Researcher: The target is a PIN domain nuclease from Alphaproteobacteria: MSVVLDTNVLVWALEGDKALGSRAARLIDQAVIGGVAHVSAISFWELGLRIREGKFGLAIPLSDWRAQVLRLGVREVPVDGTIGVTASELQDLHFDPTDRLIVATALRLGASLATSDARLLAWKGPLACIDARV

The starting nanobody, numbered sequentially like the target, is: QLQLVESGGGLVQPGGSLRLSCEASGFTVDNLSVGWYRQAPGKQRELVAFIFRRGFTIYADSVKGRFTISRDNAKNTVYLQMNSLRPEDTAIYYCAARDVGSPWNQVYWGKGTPVTVSS

Predicted complex (target, then binder):
């Protein structure tokens, strides 16, 4: 089962944060072992912005943190024009461009999205979700 | 509230060894990601070694092969074993921990322990 991790779930998984539910943690670990765990490149941009705004802190440089994500076996997915077009065309989803790009990435891969965002979990679109808190 | 107390610093000759300790209170160390940092006079503070809660480690290039970070959950302590010390390792060494699960994801710092490497 292929999975895309939203930005917060990526942080929880790498850091071992207990906010990540035990069922979600097992599914993500299995996906990493199987080579089918993914993250959008946009998540690193989002983290960089949050750090710059003082809304998030890492104890190590973001570039080293990203290198550790990749070393774990999480695959980075670049944002290309096809993902951009898909993201712009999503119906009845809120305005956040980062969320739209991440959803579009999951749709392109035919993957589930692991997320804790209630609006994404409740979205009526064609996205399979894993509740990251369970 | 998380408190971090460093110990084990001191004066040592080049080529010598020291083991720094960072004892945590207020949280168990197995729930933290913990790092060692150092700051020499007139320099910016730099990462030396870091251990993620899950056990992955990162080292600065300047210390790879000489320094080892480890965690002892029974003693609620993170160690930095420093071997083959050089004069350029002279600095105040700080322990820092990331409070995972906090909404602000803040980094908490100890007070530091000085290390001097000189003849």
């Amino acid at each position: 089962m292929s999975v895309v991790l939203d930005t917060n779930v990526l942080v929880w998984a790498l850091e071992g944060d207990k906010a990540l539910g035990s069922r979600a943690a097992r599914l993500i670990d299995q996906a990493v072992i199987g080579g089918v765990a993914h993250v959008s490149a946009i998540s690193f941009w989002e983290l960089g912005l949050r750090i710059r705004e003082g809304k998030f802190g890492l104890a190590i440089p973001l570039s080293d943190w990203r290198a550790q994500v990749l070393r774990l076996g999480v695959r980075e997915v670049p944002v290309d024009g096809t993902i951009g077009v898909t993201a712009s065309e999503l119906q009845d989803l809120h305005f956040d461009p980062t969320d739209r790009l991440i959803v579009a990435t999951a749709l392109r891969l035919g993957a589930s999205l692991a997320t804790s965002d209630a609006r994404l979990l409740a979205w009526k679109g064609p996205l399979a979700c894993i509740d990251a808190r369970v | 509230q998380l408190q971090l107390v460093e110990s084990g610093g001191g004066l040592v000759q080049p080529g010598g060894s020291l083991r720094l300790s960072c004892e945590a209170s207020g949280f168990t160390v197995d729930n933290l990601s913990v790092g060692w940092y150092r700051q020499a006079p007139g320099k910016q503070r730099e990462l030396v070694a870091f251990i993620f809660r899950r056990g992955f480690t990162i080292y600065a290039d300047s210390v790879k092969g000489r320094f080892t970070i480890s965690r002892d959950n029974a003693k609620n302590t993170v160690y930095l074993q420093m071997n083959s010390l050089r004069p350029e390792d002279t600095a105040i060494y700080y322990c820092a921990a990331r409070d995972v699960g906090s909404p602000w994801n803040q980094v908490y710092w100890g007070k530091g322990t000085p290390v001097t490497v000189s003849s």

Modeller: The structures and binding effects, however plausible, are computed rather than measured.

Researcher: The first step pairs p.Phe52Trp in CDR2 with p.Arg98Ser in CDR3. Phe52 rests against target Leu14, Glu15, Ile60, Trp65 and Gln68, while Arg98 forms a salt bridge with Glu15. How is the predicted favourability of binding affected?

Modeller: It goes down, so the start remains the baseline. No reliable bound structure emerges. Crowding by tryptophan or loss of the salt bridge could be responsible.

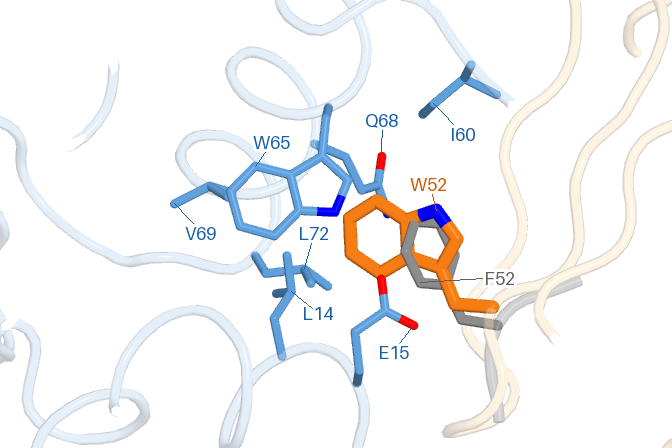
The p.Phe52Trp replacement near target Leu14, Glu15 and Trp65, with the old side chain gray, the new orange and target residues blue. Each close-up shows one of several predicted models, with close polar atoms joined by dashes; the text goes by what most predictions agree on, which may be fewer bonds.

Researcher: Ile58 in CDR2 grazes target Ile60, Asp64 and Gln68. Is the p.Ile58Val variant expected to hold on as well?

Modeller: No, less well, and its placement is uncertain. Such faint contacts do not explain why losing one carbon matters.

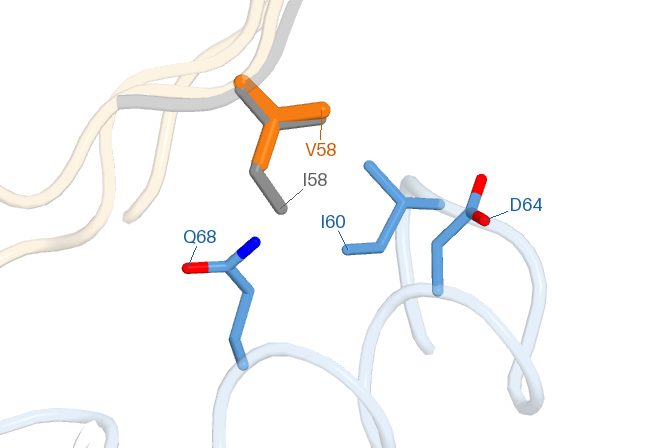
The p.Ile58Val replacement near target Ile60, Asp64 and Gln68.

Researcher: Asn31 in CDR1 hydrogen-bonds to target Lys18. Arg53 in CDR2 touches that lysine despite their like charges and bonds to the target's Gly16 backbone, while Phe52 covers the patch around target Trp65. Is predicted binding worse or better with p.Asn31Gln, p.Phe52Thr and p.Arg53Met?

Modeller: Worse, with no dependable structure. Threonine probably covers less of the patch, and methionine's side chain cannot donate a hydrogen bond, but the effects cannot be separated.

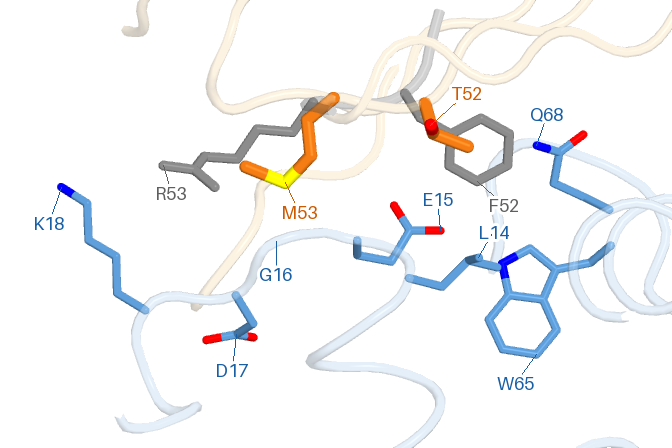
The p.Arg53Met and p.Phe52Thr replacements near target Gly16, Lys18 and Trp65.

Researcher: In CDR3, Gly101 has no lasting contact, and Trp104 only brushes target Lys55, Phe56 and Gly57. In what direction, if any, would p.Gly101Asp with p.Trp104Thr move modelled binding?

Modeller: Sharply upward, making this the baseline. Asp101 touches target Lys18 and hydrogen-bonds to its backbone, though near the negative Asp17. Thr104 has no consistent partner. Binder Asn105 gains a backbone-to-backbone bond with target Gly57, which binder Val107 now touches, and framework Leu47 reaches target Pro61. Binder Arg53 and Arg98 lose some packing. CDR3 may settle better against the target loop, through either replacement or both.

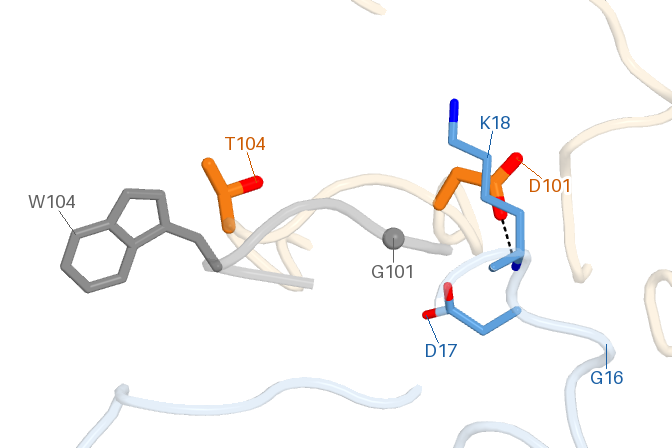
The p.Gly101Asp and p.Trp104Thr replacements, with target Gly16, Asp17 and Lys18.

Researcher: Arg98 now pairs with target Glu15 and bonds to the Gly57 backbone. Binder Asp99 has no stable partner, and Asp101 meets target Lys18. Is the nanobody predicted to bind better with p.Arg98Asn, p.Asp99Tyr and p.Asp101Gly?

Modeller: Yes, better, and all three enter the baseline. Asn98 hydrogen-bonds to the backbone of target Gly57 and Ala59 and lies against Leu58 and Ala59. Tyr99 makes no lasting contact, and Gly101 skims target Asp17. Binder Thr104 and Asn105 add bonds to the target's Gly57 backbone. Closer pairing with this loop plausibly outweighs the lost salt bridge.

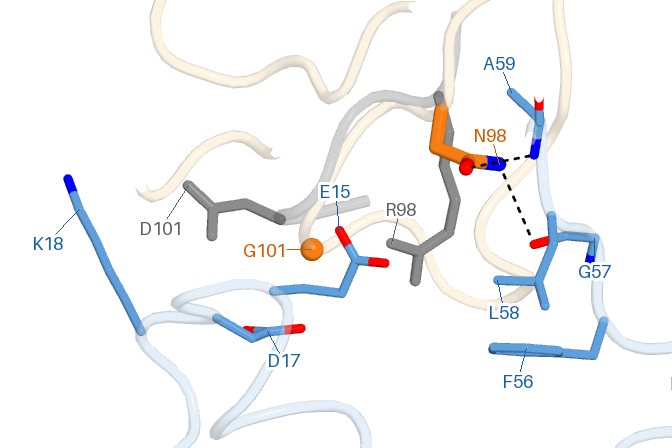
The p.Arg98Asn and p.Asp101Gly replacements near target Glu15, Asp17, Gly57 and Ala59.

Researcher: The binder's own Phe56, in CDR2, leans on target Leu14 and Leu72. How does p.Phe56Asp affect the computed favourability of binding?

Modeller: It is essentially unaffected, and the baseline keeps phenylalanine. Aspartate only grazes target Gln68 and Leu72, suggesting that the ring's hydrophobic contacts contribute little.

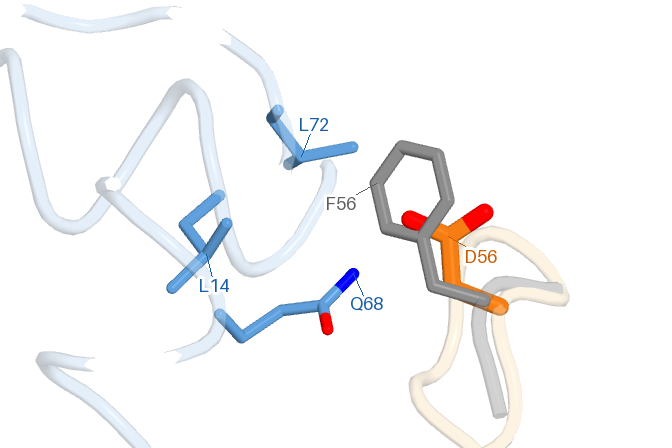
The p.Phe56Asp replacement near target Leu14, Gln68 and Leu72.

Researcher: Arg53 bonds to the backbone of target Gly16, near the positive Lys18. Is the p.Arg53Trp variant expected to hold on as well?

Modeller: No, far less well, and it cannot be placed reliably. Any relief of charge repulsion seems outweighed, perhaps because a rigid ring cannot reproduce flexible arginine's backbone bond.

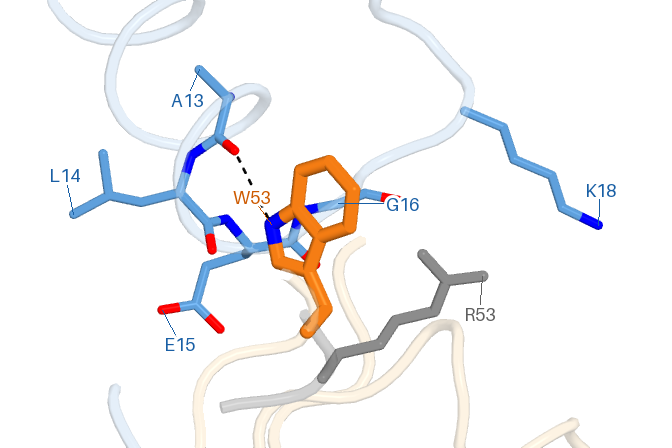
The p.Arg53Trp replacement near target Gly16 and Lys18.

Researcher: Phe50 in CDR2 sits against target Ala59 and Ile60. Is predicted binding worse or better with p.Phe50Ile?

Modeller: Much worse, with no trustworthy bound arrangement. Isoleucine is also hydrophobic, so the ring's reach and flat face probably matter.

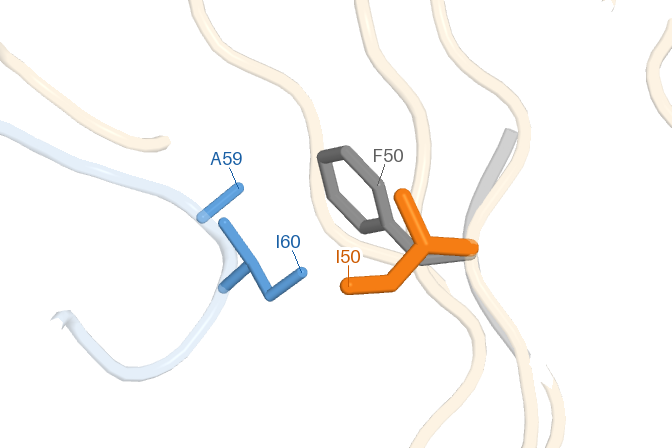
The p.Phe50Ile variant overlaid on the baseline pose, near target Ala59 and Ile60.

Researcher: Arg54 in CDR2 bonds to the backbone of target Ala13 and touches Glu15 and Gly16. Binder Asn98 bonds to target Gly57 and Ala59. Which way, if any, would p.Arg54Lys with p.Asn98Leu move modelled binding?

Modeller: Steeply downward. Lys54 keeps the Ala13 bond and Gly16 contact, but Leu98 merely brushes target Glu15 and Ala59. Binder Leu47 and Val107 also lose contacts. Leucine's side chain cannot hydrogen-bond to the loop, a likely cost, although lysine may contribute.

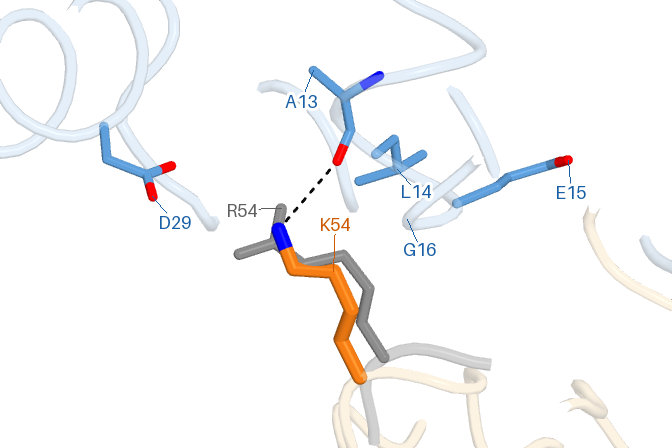
The p.Arg54Lys replacement near target Ala13, Glu15 and Gly16.

Researcher: Is the nanobody predicted to bind better with p.Arg54Val alone, replacing the arginine that reaches target Ala13?

Modeller: No, far worse. Valine loses the backbone bond and only skims target Leu14, Glu15 and Gly16. Binder Phe52 loses contact with Glu15, and binder Phe56 with Leu14. This site appears to need a long hydrogen-bond donor.

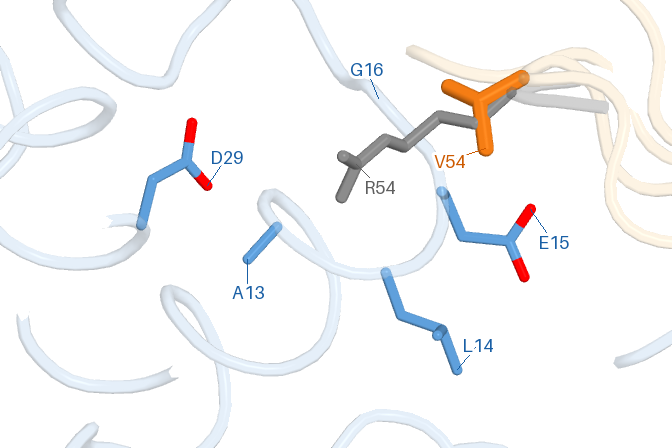
The p.Arg54Val replacement near target Ala13, Leu14, Glu15 and Gly16.

Researcher: Binder Phe52 covers the patch around target Trp65, and binder Phe56 meets target Leu14 and Leu72. Thr104 touches target Lys55 and pairs backbones with Gly57. How do p.Phe52Trp, p.Phe56Thr and p.Thr104Asp affect the predicted favourability of binding?

Modeller: It drops greatly, leaving no credible structure. Tryptophan may fit the patch poorly, but this step does not isolate it.

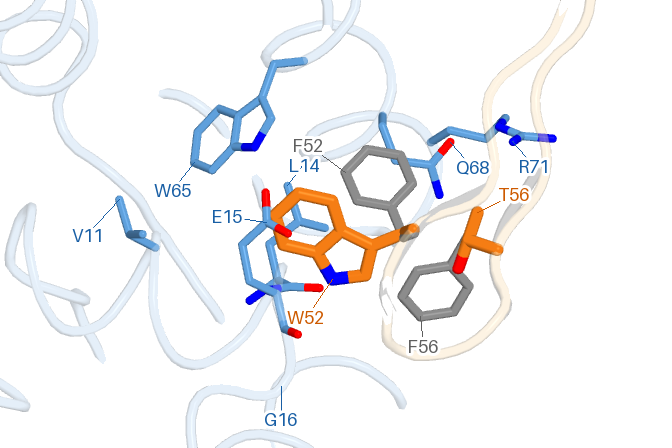
The p.Phe52Trp and p.Phe56Thr replacements overlaid on the baseline pose, near target Leu14, Trp65 and Gln68.

Researcher: Asn105 in CDR3 touches target Phe56 and bonds to the Gly57 backbone. Is the p.Asn105Trp variant expected to hold on as well?

Modeller: Yes, and even better, so it becomes the baseline. Trp105 lies against target Val11, Glu15 and Phe56 and pairs backbones with Gly57, although binder Thr104 loses its own Gly57 bond. The broad ring probably helps by burying surface between the target's helix and loop.

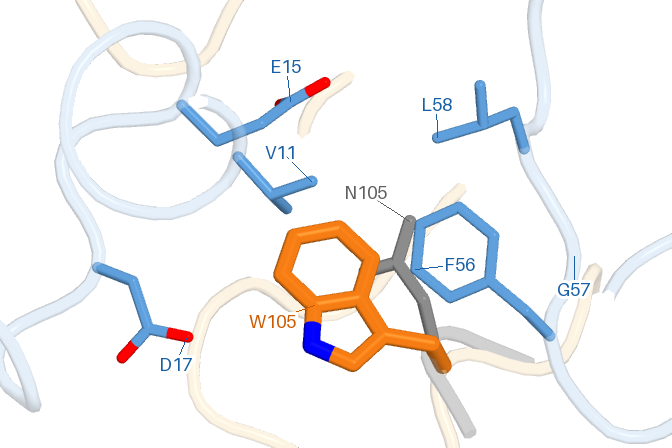
The p.Asn105Trp replacement near target Val11, Glu15, Phe56 and Gly57.

Researcher: Trp105 now spans that helix and loop, Arg54 bonds to target Ala13, and binder Tyr99 has no regular partner. Is computed binding worse or better with p.Arg54Lys, p.Tyr99Arg and p.Trp105Ser?

Modeller: Much worse, and the new contacts are uncertain. Serine cannot cover the surface that tryptophan does, a plausible cause, though the other replacements may share responsibility.

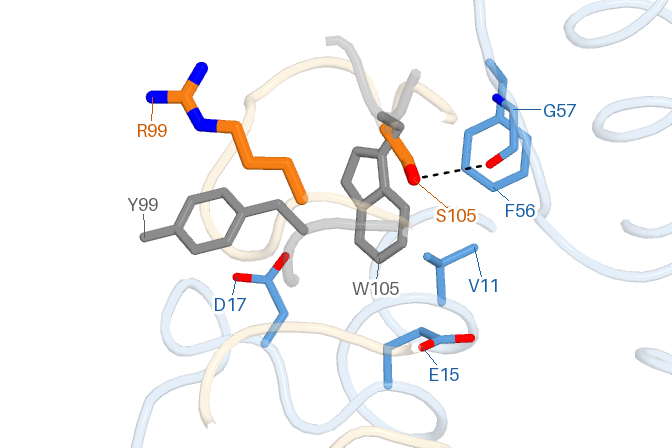
The p.Trp105Ser and p.Tyr99Arg replacements, with target Val11, Glu15 and Phe56.

Researcher: Phe52 touches target Leu14, Glu15 and the Trp65 patch. Binder Asn98 bonds to the target loop, and Thr104 grazes target Lys55 and Phe56. In what direction, if any, would p.Phe52Trp, p.Asn98Ser and p.Thr104Ser move predicted binding?

Modeller: Far downward. Trp52 hydrogen-bonds to target Glu15 and keeps Ile60, Trp65 and Gln68, but loses Leu14. Ser98 only brushes the loop, Ser104 has no lasting contact, and binder Leu47 leaves target Pro61. The new bond apparently cannot offset the lost packing and backbone bonds.

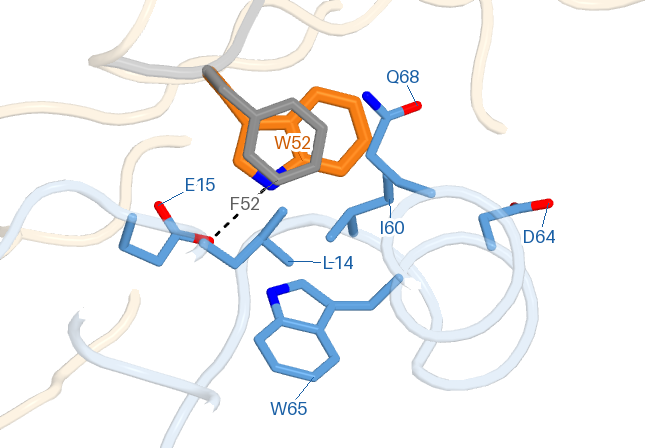
The p.Phe52Trp replacement near target Glu15, Ile60, Trp65 and Gln68.

Researcher: Trp105 rests on target Val11, Glu15 and Phe56. Is the nanobody predicted to bind better with p.Trp105Gly?

Modeller: No, far worse, with no reliable placement. Glycine removes the ring and may also loosen CDR3. This lone replacement supports a role for the side chain beyond the backbone bond.

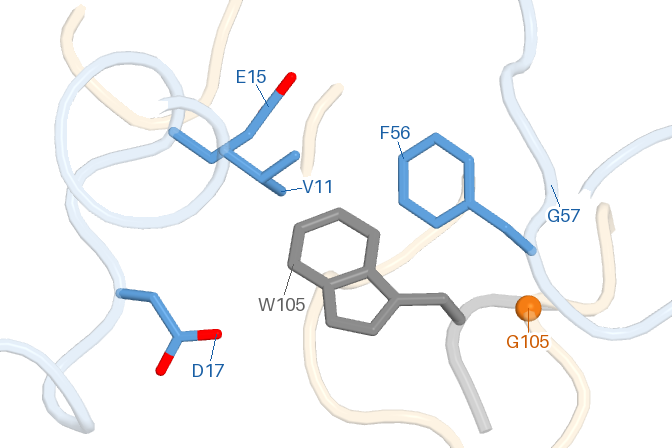
The p.Trp105Gly replacement near target Val11, Glu15 and Phe56.

Researcher: With Trp105 on that same surface and Asn98 bonded to target Gly57 and Ala59, how do p.Asn98Ser and p.Trp105Asn affect the modelled favourability of binding?

Modeller: It falls sharply. Ser98 just grazes target Ala59. Asn105 touches target Phe56 and Gly57 and bonds to the Gly57 backbone, as binder Thr104 does again. Serine is probably too short to bridge the loop, while asparagine lacks tryptophan's reach to the helix.

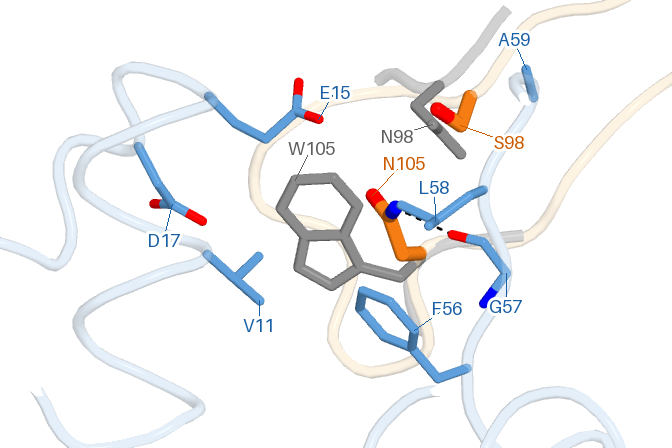
The p.Trp105Asn and p.Asn98Ser replacements near target Val11, Phe56, Gly57 and Ala59.

Researcher: In CDR3, Ala97 skims target Ala59, Val100 rests against target Glu15 and Asp17, and Thr104 brushes target Lys55 and Phe56. Is a variant with p.Ala97Ile, p.Val100Asn and p.Thr104Tyr expected to hold on as well?

Modeller: No, much less well, and no dependable structure emerges. Added bulk or the loss of valine's packing could disturb CDR3, but the cause is unresolved.

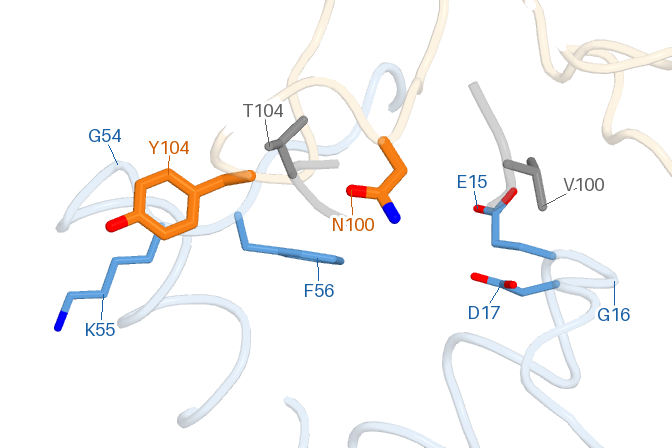
The p.Val100Asn and p.Thr104Tyr replacements overlaid on the baseline pose, near target Glu15, Asp17, Lys55 and Phe56.

Researcher: Ala97 has only that light contact with target Ala59. Is predicted binding worse or better with p.Ala97Ser alone?

Modeller: Much worse. Serine grazes Ala59 too, so the local contact does not explain it. Binder Phe52 loses target Leu14 and Glu15, and binder Leu47 loses target Pro61, while binder Arg53 and Arg54 gain contacts with target Gly16 and Leu72, respectively. Alanine may help set the binder's shape.

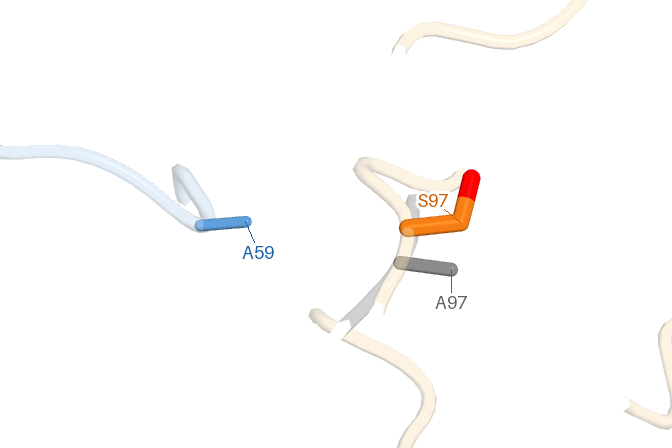
The p.Ala97Ser replacement near target Ala59.

Researcher: Which variant ranks highest overall?

Modeller: The baseline from step twelve, predicted to bind far better than the start, with a confidently modelled interface. It carries p.Arg98Asn, p.Asp99Tyr, p.Trp104Thr and p.Asn105Trp, with position 101 back to glycine.

Its sequence is: QLQLVESGGGLVQPGGSLRLSCEASGFTVDNLSVGWYRQAPGKQRELVAFIFRRGFTIYADSVKGRFTISRDNAKNTVYLQMNSLRPEDTAIYYCAANYVGSPTWQVYWGKGTPVTVSS

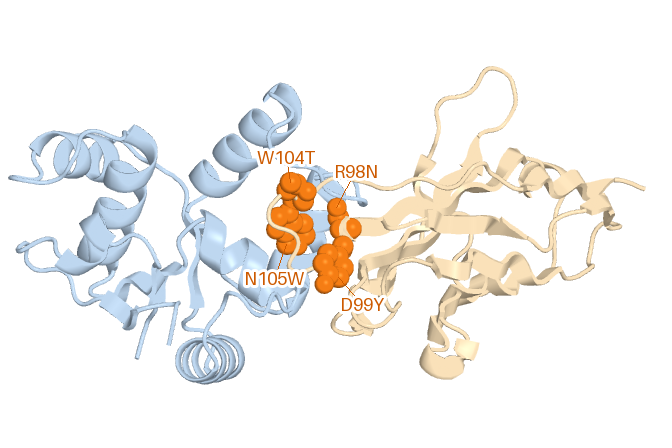
The whole final complex, with the target pale blue, the binder pale orange and side chains that differ from the start as orange spheres.

Researcher: What does this target want from a binder?

Modeller: The predictions favour hydrogen bonds to its exposed backbone, supported by well-fitted aromatic rings. In CDR3, that means a compact amide, Asn98, bridging target Gly57 and Ala59, and a large ring, Trp105, spanning target Val11 and Phe56. In CDR2, they favour phenylalanines at 50 and 52 around target Ile60, and long donors, Arg53 and Arg54, reaching the backbone of target Gly16 and Ala13. Binder Ser33, Tyr37, Leu47, Val100 and Val107 add contacts whose individual worth is untested, while binder position 56 tolerates aspartate.

The predictions disfavour shrinking binder Phe50, Ile58 or Trp105, putting hydrophobic residues at 53 or 54, and replacing Ala97 even with serine. Variants with tryptophan at 52, or serine or leucine at 98, also rank lower, though always alongside other replacements.